The target was a LysR family transcriptional regulator from Pseudomonadota, possibly a single domain of it: MFDPRLLRAFVTIFESGSFTAAADKLHLTQSTISQQLARLEESVGHSLIDRTARPLQLTASGEYLIGYAQRILTLQQEAEAVLKDPAGSIPIP

The starting design was a 63-residue minibinder: MSTEEDEDDYIFDRVEREFKRALRFYPKRGTPDALIDILFDLLDQMYDAVIRAVERKAEREEN

Modelled complex:
């Protein structure tokens, strides 16, 4: 079953530019966010972020995945908004 | 006209439409668990499609 925390870790690391900044933003330890990324990479069967690169770089697989991951997370956020405020007006995109 | 590349986008576009339709069908329901189940099933479909697409792309680069 799909675990959205893994995609969230990947996207946040990319957008923040570092594991430390991403851990801060998600209120996780660096060890936890690194483990979440590793689980996603294991699920994909390929590395997504080159951890030895300075600055951090996506691998080719990471470059392909990032756009889809961002779309999936946006849909999840829209669903969360509906579930929190079902009586409110929900914009249709 | 690249149907191969468009196939991934078509799958995502179709699932995204179904996702938004599910949100529209269940606005004021007192059963958020049912809506959550539908949304996660759709997210699972998108996730699985992406995993396969990444695997195909990585194999081509090895060539």
């Amino acid at each position: 079953m799909f675990d959205p925390r893994l995609l969230r870790a990947f996207v946040t690391i990319f957008e923040s530019g570092s594991f430390t900044a991403a851990a801060d933003k998600l209120h996780l330890t660096q060890s936890t966010i690194s483990q979440q990324l590793a689980r996603l990479e294991e699920s994909v069967g390929h590395s997504l972020i080159d951890r030895t690169a300075r600055p951090l770089q996506l691998t080719a697989s990471g470059e392909y995945l990032i756009g889809y991951a961002q779309r999936i997370l946006t849909l999840q956020q829209e669903a969360e908004a509906v579930l929190k405020d079902p009586a409110g007006s929900i914009p249709i995109p | 006209m690249s149907t191969e590349e468009d196939e991934d986008d078509y799958i995502f576009d179709r699932v995204e439409r179904e996702f938004k339709r599910a949100l529209r069908f269940y606005p004021k329901r007192g059963t958020p668990d049912a809506l959550i189940d539908i949304l996660f099933d759709l997210l699972d479909q998108m996730y699985d499609a992406v995993i396969r697409a990444v695997e195909r792309k990585a194999e081509r680069e090895e060539n």

The site was a largely hydrophobic surface along the target helix running from Ala60 to Leu83, together with Phe2, Leu7 and the region from Leu40 to His46. The binder laid two helices across it. All structures and binding outcomes here were computed predictions, with nothing measured in an assay. Each candidate carried one substitution and was compared with the parent sequence, meaning the best design up to that point.

The first candidate, with isoleucine in place of Val50 in the binder's second helix, was predicted to keep its affinity. Valine rested against the target's Leu65 and Tyr68, and the extra carbon of isoleucine reached Ile72 too. Elsewhere, binder Leu43 met target Gln76, while binder Asp44 lost its hydrogen bond to the backbone of target Phe2. The added bulk fitted, but brought no net benefit.

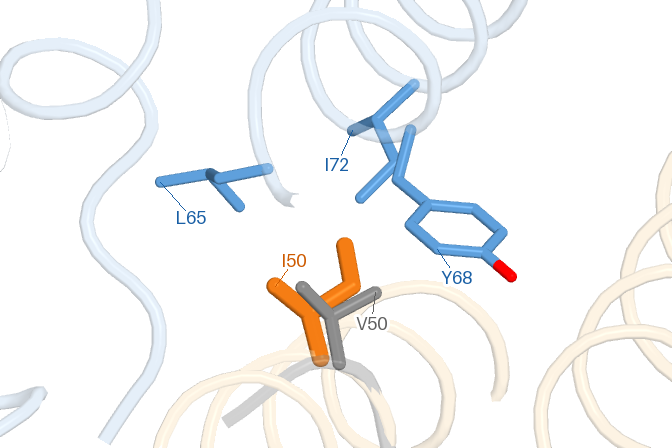
Isoleucine in place of Val50 near Leu65, Tyr68 and Ile72, with the old side chain gray, the new one orange and target residues blue. These views use one predicted model apiece and draw its polar contacts as dashes; the discussion ignores those that don't recur across predictions.

Relative to the parent sequence, asparagine in place of Glu61 probably bound about the same. Near the end of the second helix, the glutamate only grazed the target's Ala60, and the shorter, neutral asparagine found no lasting partner. There seemed to be little here to lose.

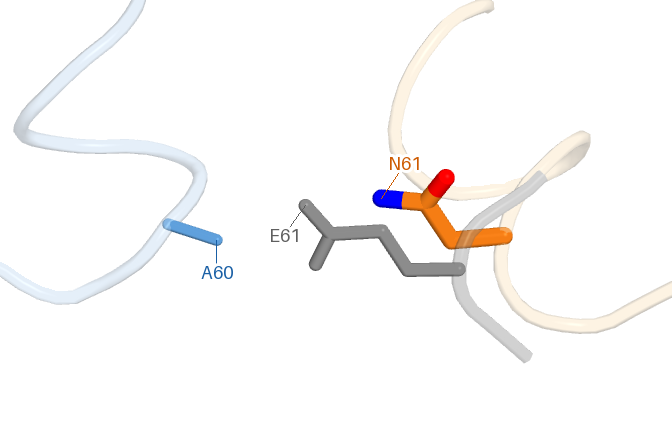
Asparagine in place of Glu61, with the target's Ala60.

Valine in place of Phe40 left the binder's predicted hold on the target tighter. Neither side chain at this second-helix position made consistent contact with the target, so the contacts did not explain the gain. Removing a bulky ring may have changed how the binder's own helices settled, but that is conjecture. This candidate became the parent sequence.

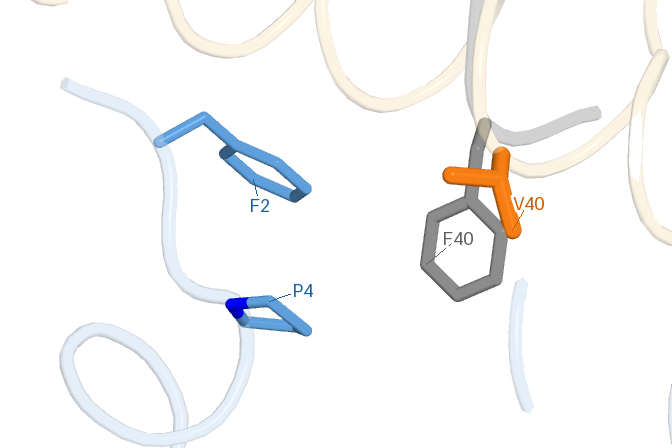
Valine in place of Phe40, with the target's Phe2 and Pro4.

When methionine was introduced in place of Ala58, the computed verdict was no real change. Alanine, late in the second helix, touched the target's His46, and methionine extended to Ala60 and Ser61 as well. Binder Tyr47 also gained a hydrogen bond to target Ser43, while binder Asp44 drew away from target Phe2. The wider reach earned nothing overall, and alanine stayed.

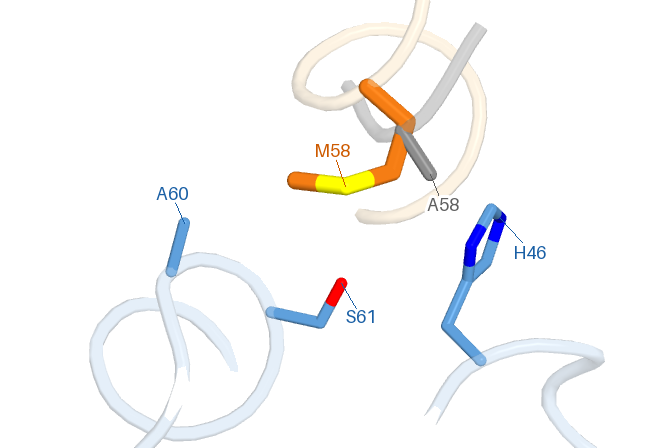
Methionine in place of Ala58, with the target's His46, Ala60 and Ser61.

The candidate with glutamine in place of Glu55 was a better predicted binder than its parent. On the second helix, glutamate had only brushed the target's Ser43 and Val44. Glutamine lay against Val44 and hydrogen-bonded to the backbone of both residues. Its amide can donate hydrogen bonds to backbone carbonyl oxygens, which a charged carboxylate cannot, and this likely accounted for the gain. Gln55 was carried forward alongside Val40.

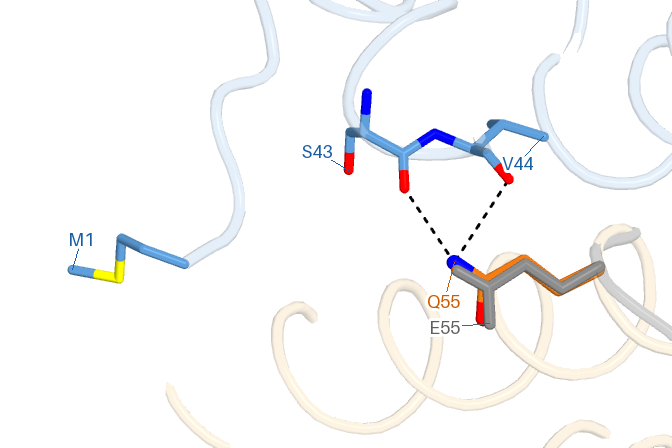
Glutamine in place of Glu55, with the target's Met1, Ser43 and Val44.

Modelled next was alanine in place of Val50, and it appeared to enhance binding. The smaller side chain gave up the target's Leu65 but kept Tyr68, and the contacts around it shifted. Binder Ala53 moved from target Tyr64 to Tyr68, and binder Val54 left target Val44 and also met Tyr68. Farther off, binder Asp44 picked up target Met1, and binder Asp9 lost a hydrogen bond to target Tyr64.

One reading is that valine and isoleucine both fitted adequately, while alanine let the second helix settle more snugly around the Tyr68 ring. Ala50 joined the parent sequence.

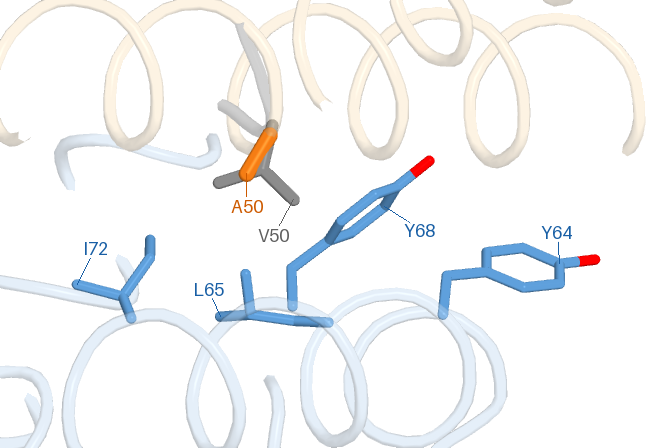
Alanine in place of Val50, with the target's Tyr64, Leu65, Tyr68 and Ile72.

With methionine in place of Leu43, the binder was expected to retain its affinity. Leucine, midway along the second helix, lay against the target's Phe2 and Gln76. The longer, more flexible methionine kept both and added Ile72 and Leu75. Binder Met46 already covered those two residues, which may be why touching them again added nothing.

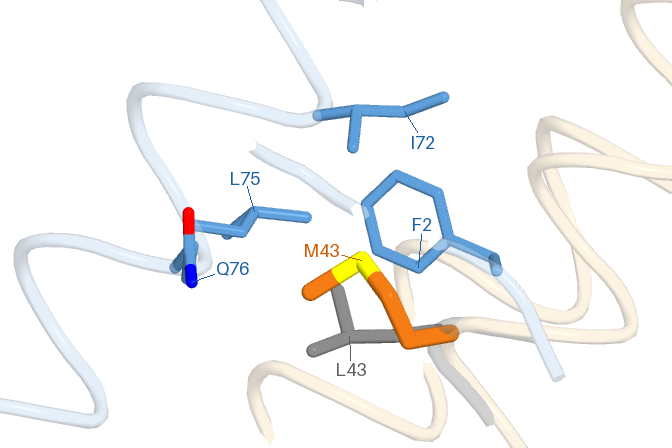
Methionine in place of Leu43, with the target's Phe2, Ile72, Leu75 and Gln76.

Against the parent sequence, lysine in place of Leu23 was predicted to bind far worse. From the first helix, leucine had nestled against the target's Glu78, Ala79 and Val82. Lysine formed a salt bridge with Glu78 but abandoned that nonpolar fit. The changes spread through the binder: Leu35, Asp44 and Val54 lost the target's Leu83, Met1 and Tyr68, respectively, while Pro32, Leu39 and Leu43 found the target's Pro86, Ala79 and Leu75.

A salt bridge has to compete with water, and this one was apparently a poor exchange for covering a hydrophobic patch. Leucine was retained.

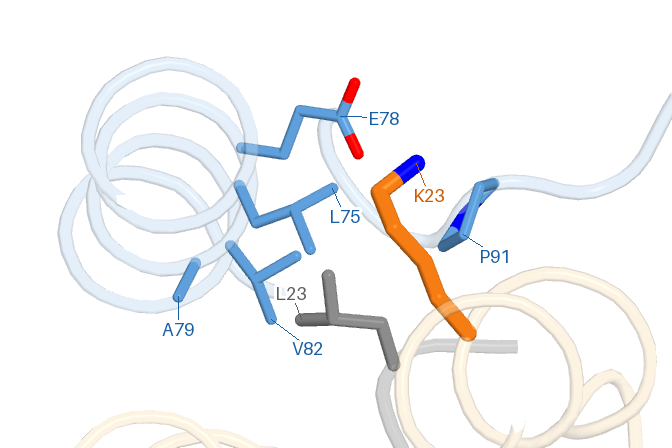
Lysine in place of Leu23, with the target's Leu75, Glu78, Ala79 and Val82.

Glutamate in place of Asp9, early in the first helix, left the modelled grip as it was. Aspartate had been hydrogen-bonded to the target's Tyr68, whereas the longer glutamate merely skimmed it. Binder Val54 lost touch with the same tyrosine. Neither contact seemed essential.

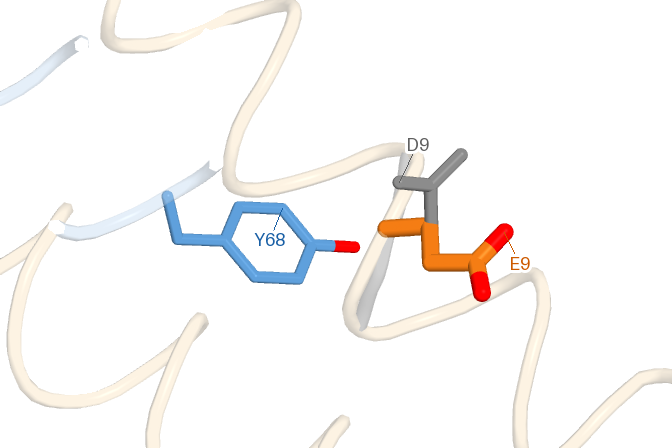
Glutamate in place of Asp9, with the target's Tyr68.

For phenylalanine in place of Tyr47, the prediction was no change in binding. Both rings sat against the target's Phe2, Leu7 and Leu40, and binder Asp44 gained some contact with Phe2. The tyrosine's hydrogen bond to target Ser43, present in the starting design, was already absent from this parent. The hydroxyl therefore looked dispensable, with the ring supplying what this hydrophobic cluster needed.

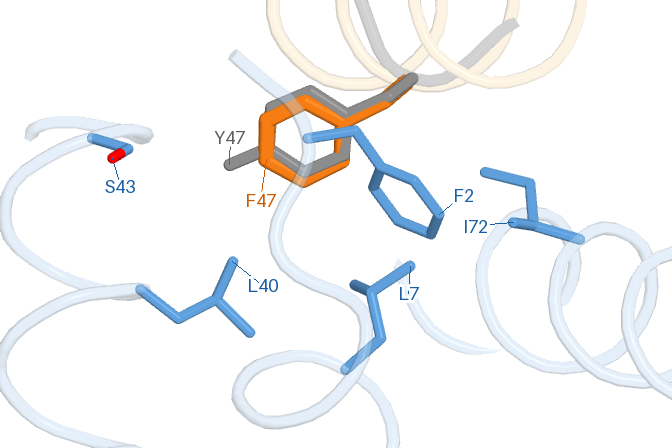
Phenylalanine in place of Tyr47, with the target's Phe2, Leu7, Leu40 and Ser43.

The candidate with glutamine in place of Asp44 was computed to be about as good a binder as its parent. From the second helix, aspartate touched the target's Met1 and hydrogen-bonded to the backbone of Phe2. Glutamine did both and also leaned on Phe2. A neutral amide can accept a hydrogen bond too, so the negative charge appeared unnecessary.

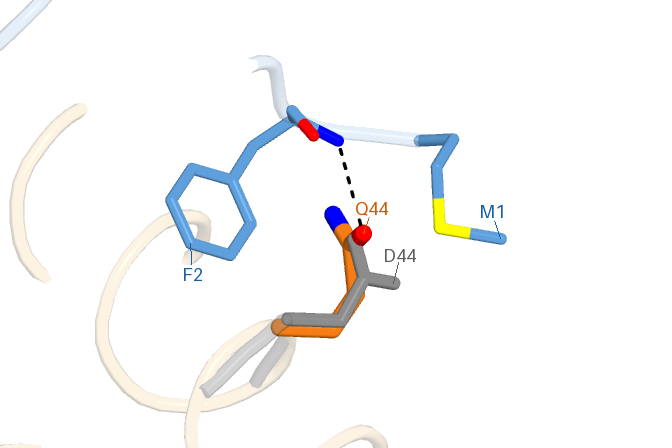
Glutamine in place of Asp44, with the target's Met1 and Phe2.

Lysine in place of Glu61 appeared to leave modelled binding unaffected. In the current parent, the glutamate lay against the target's Tyr64 and hydrogen-bonded to it. Lysine gave that up and rested on Ala60 instead. Tolerance of a full charge reversal suggested that this end of the helix contributed little.

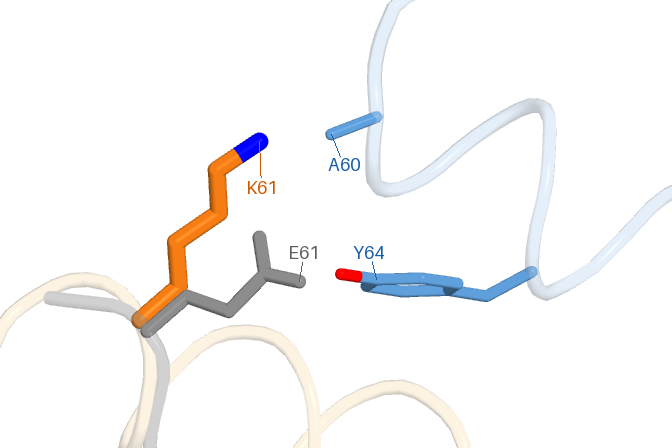
Lysine in place of Glu61, with the target's Ala60 and Tyr64.

The binder with tyrosine in place of Leu23 lost predicted affinity. Tyrosine hydrogen-bonded to the target's Glu78 and still touched Val82, but no longer covered Ala79. Binder Lys28 made a new contact with target Pro86. Like lysine, tyrosine traded part of leucine's close nonpolar fit for a polar link to Glu78. Its smaller penalty may reflect the contact it kept with Val82. Leucine again stayed.

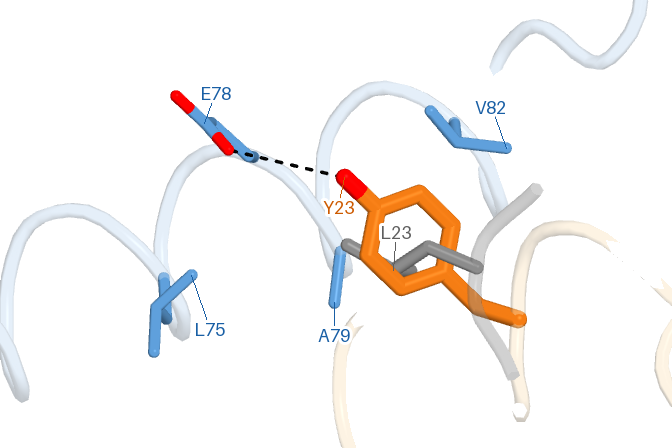
Tyrosine in place of Leu23, with the target's Leu75, Glu78, Ala79 and Val82.

Compared with the parent sequence, alanine in place of Leu43 was expected to bind about equally well. It still touched the target's Phe2 but fell short of Gln76, while binder Phe25 gained a contact with target Pro93. With alanine, leucine and methionine all comparable, size seemed to matter little here.

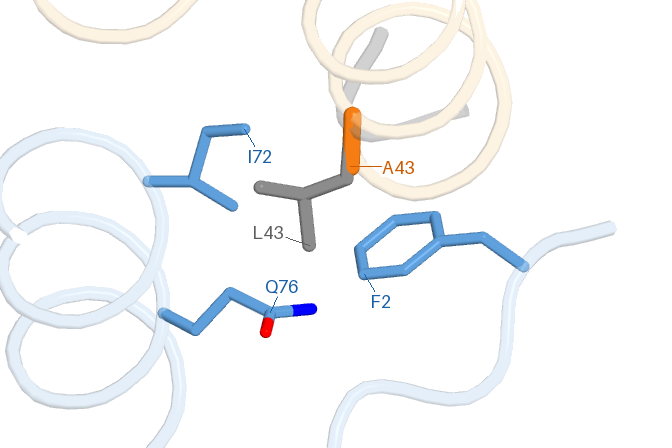
Alanine in place of Leu43, with the target's Phe2, Ile72 and Gln76.

Asparagine in place of Asp44 left the predicted hold essentially unchanged. It preserved the hydrogen bond to the backbone of the target's Phe2 but let go of Met1, and binder Leu35 parted from target Leu83. All three side chains tried at position 44 could make that backbone bond, which may explain why they were interchangeable.

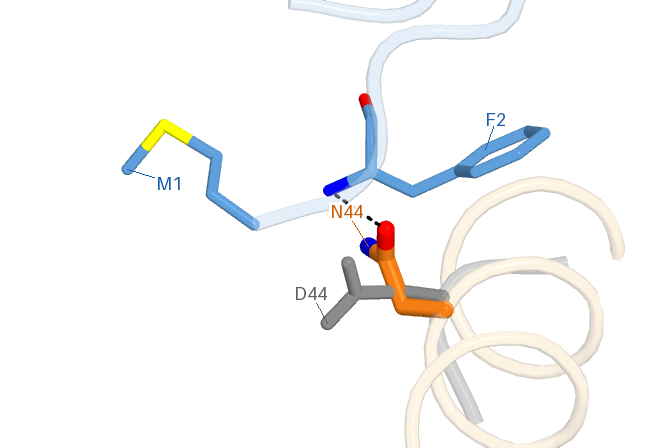
Asparagine in place of Asp44, with the target's Met1 and Phe2.

With lysine in place of Glu62, the computed verdict on binding was no change. This was the binder's penultimate residue, and either side chain made only glancing contact with the target's His46. It was probably too exposed to solvent for its charge to matter.

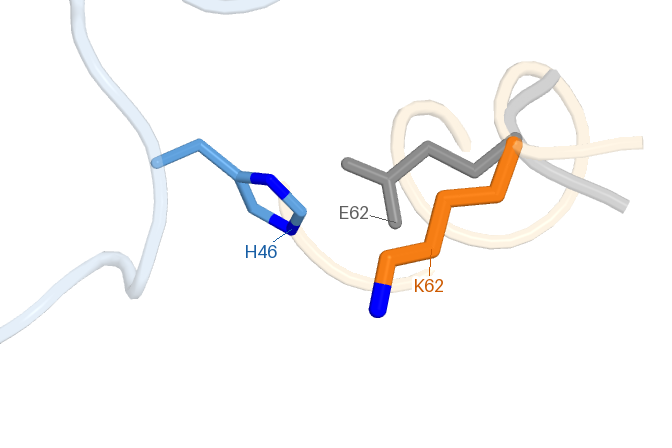
Lysine in place of Glu62, with the target's His46.

The candidate with methionine in place of Glu61 roughly matched its parent in predicted binding. Methionine stayed against the target's Tyr64 but lacked the glutamate's hydrogen bond. Acidic, neutral polar, basic and hydrophobic side chains had now all performed alike at this position.

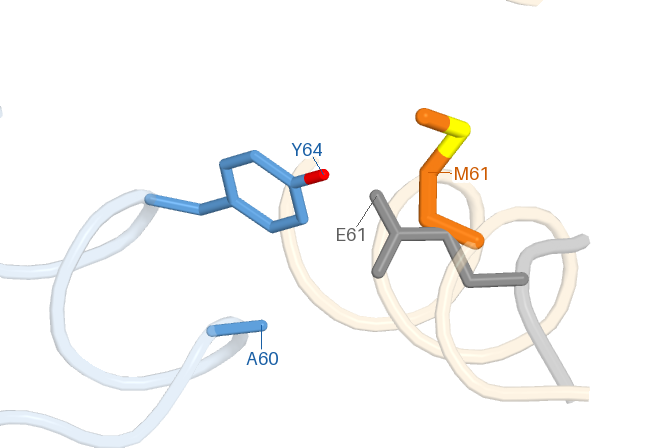
Methionine in place of Glu61, with the target's Ala60 and Tyr64.

Tyrosine in place of Arg29, in the loop joining the binder's helices, appeared to have no effect on modelled binding. Neither residue engaged the target consistently. Binder Asp44 slipped away from target Met1, at no evident cost, and the parent sequence stood.

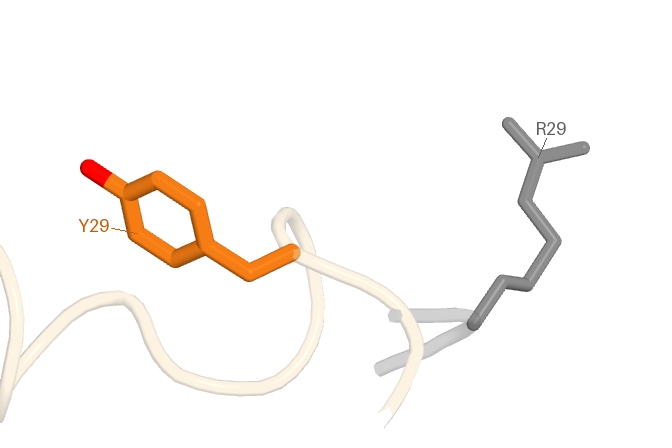
Tyrosine in place of Arg29, with the old binder laid onto the new pose and no target residue near enough to draw.

The best design overall carried valine in place of Phe40, glutamine in place of Glu55 and alanine in place of Val50: MSTEEDEDDYIFDRVEREFKRALRFYPKRGTPDALIDILVDLLDQMYDAAIRAVQRKAEREEN

It was predicted to bind far better than the starting design, and its interface was modelled with confidence. In this complex, binder Val40 did touch the target's Met1.

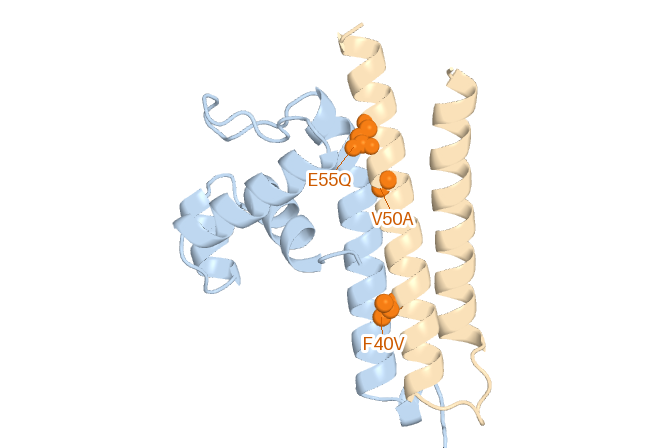
The final complex, with the target pale blue, the binder pale orange and the side chains that differ from the start as orange spheres.

For this target, the predictions favored a hydrophobic face with carefully sized side chains. On the binder's first helix, the clearest preference was leucine at position 23, covering the target's Ala79 and Val82. On the second, they favored alanine at 50 against target Tyr68, glutamine at 55 to bond with the target backbone at Ser43 and Val44, and valine over phenylalanine at 40. Either tyrosine or phenylalanine served at 47, against the target's Phe2, Leu7 and Leu40.

Binder Phe12, Phe19, Met46 and Val54 supplied more of the nonpolar surface, and binder Asp13 and Glu16 formed salt bridges with target Arg71, though none of these was varied. Binder positions 9, 29, 43, 44, 58, 61 and 62 tolerated the alternatives tried. The predictions argued most strongly against giving up the leucine at 23 for a charged or bulky polar partner for target Glu78, and they offered no reward for simply lengthening a side chain to touch more of the target.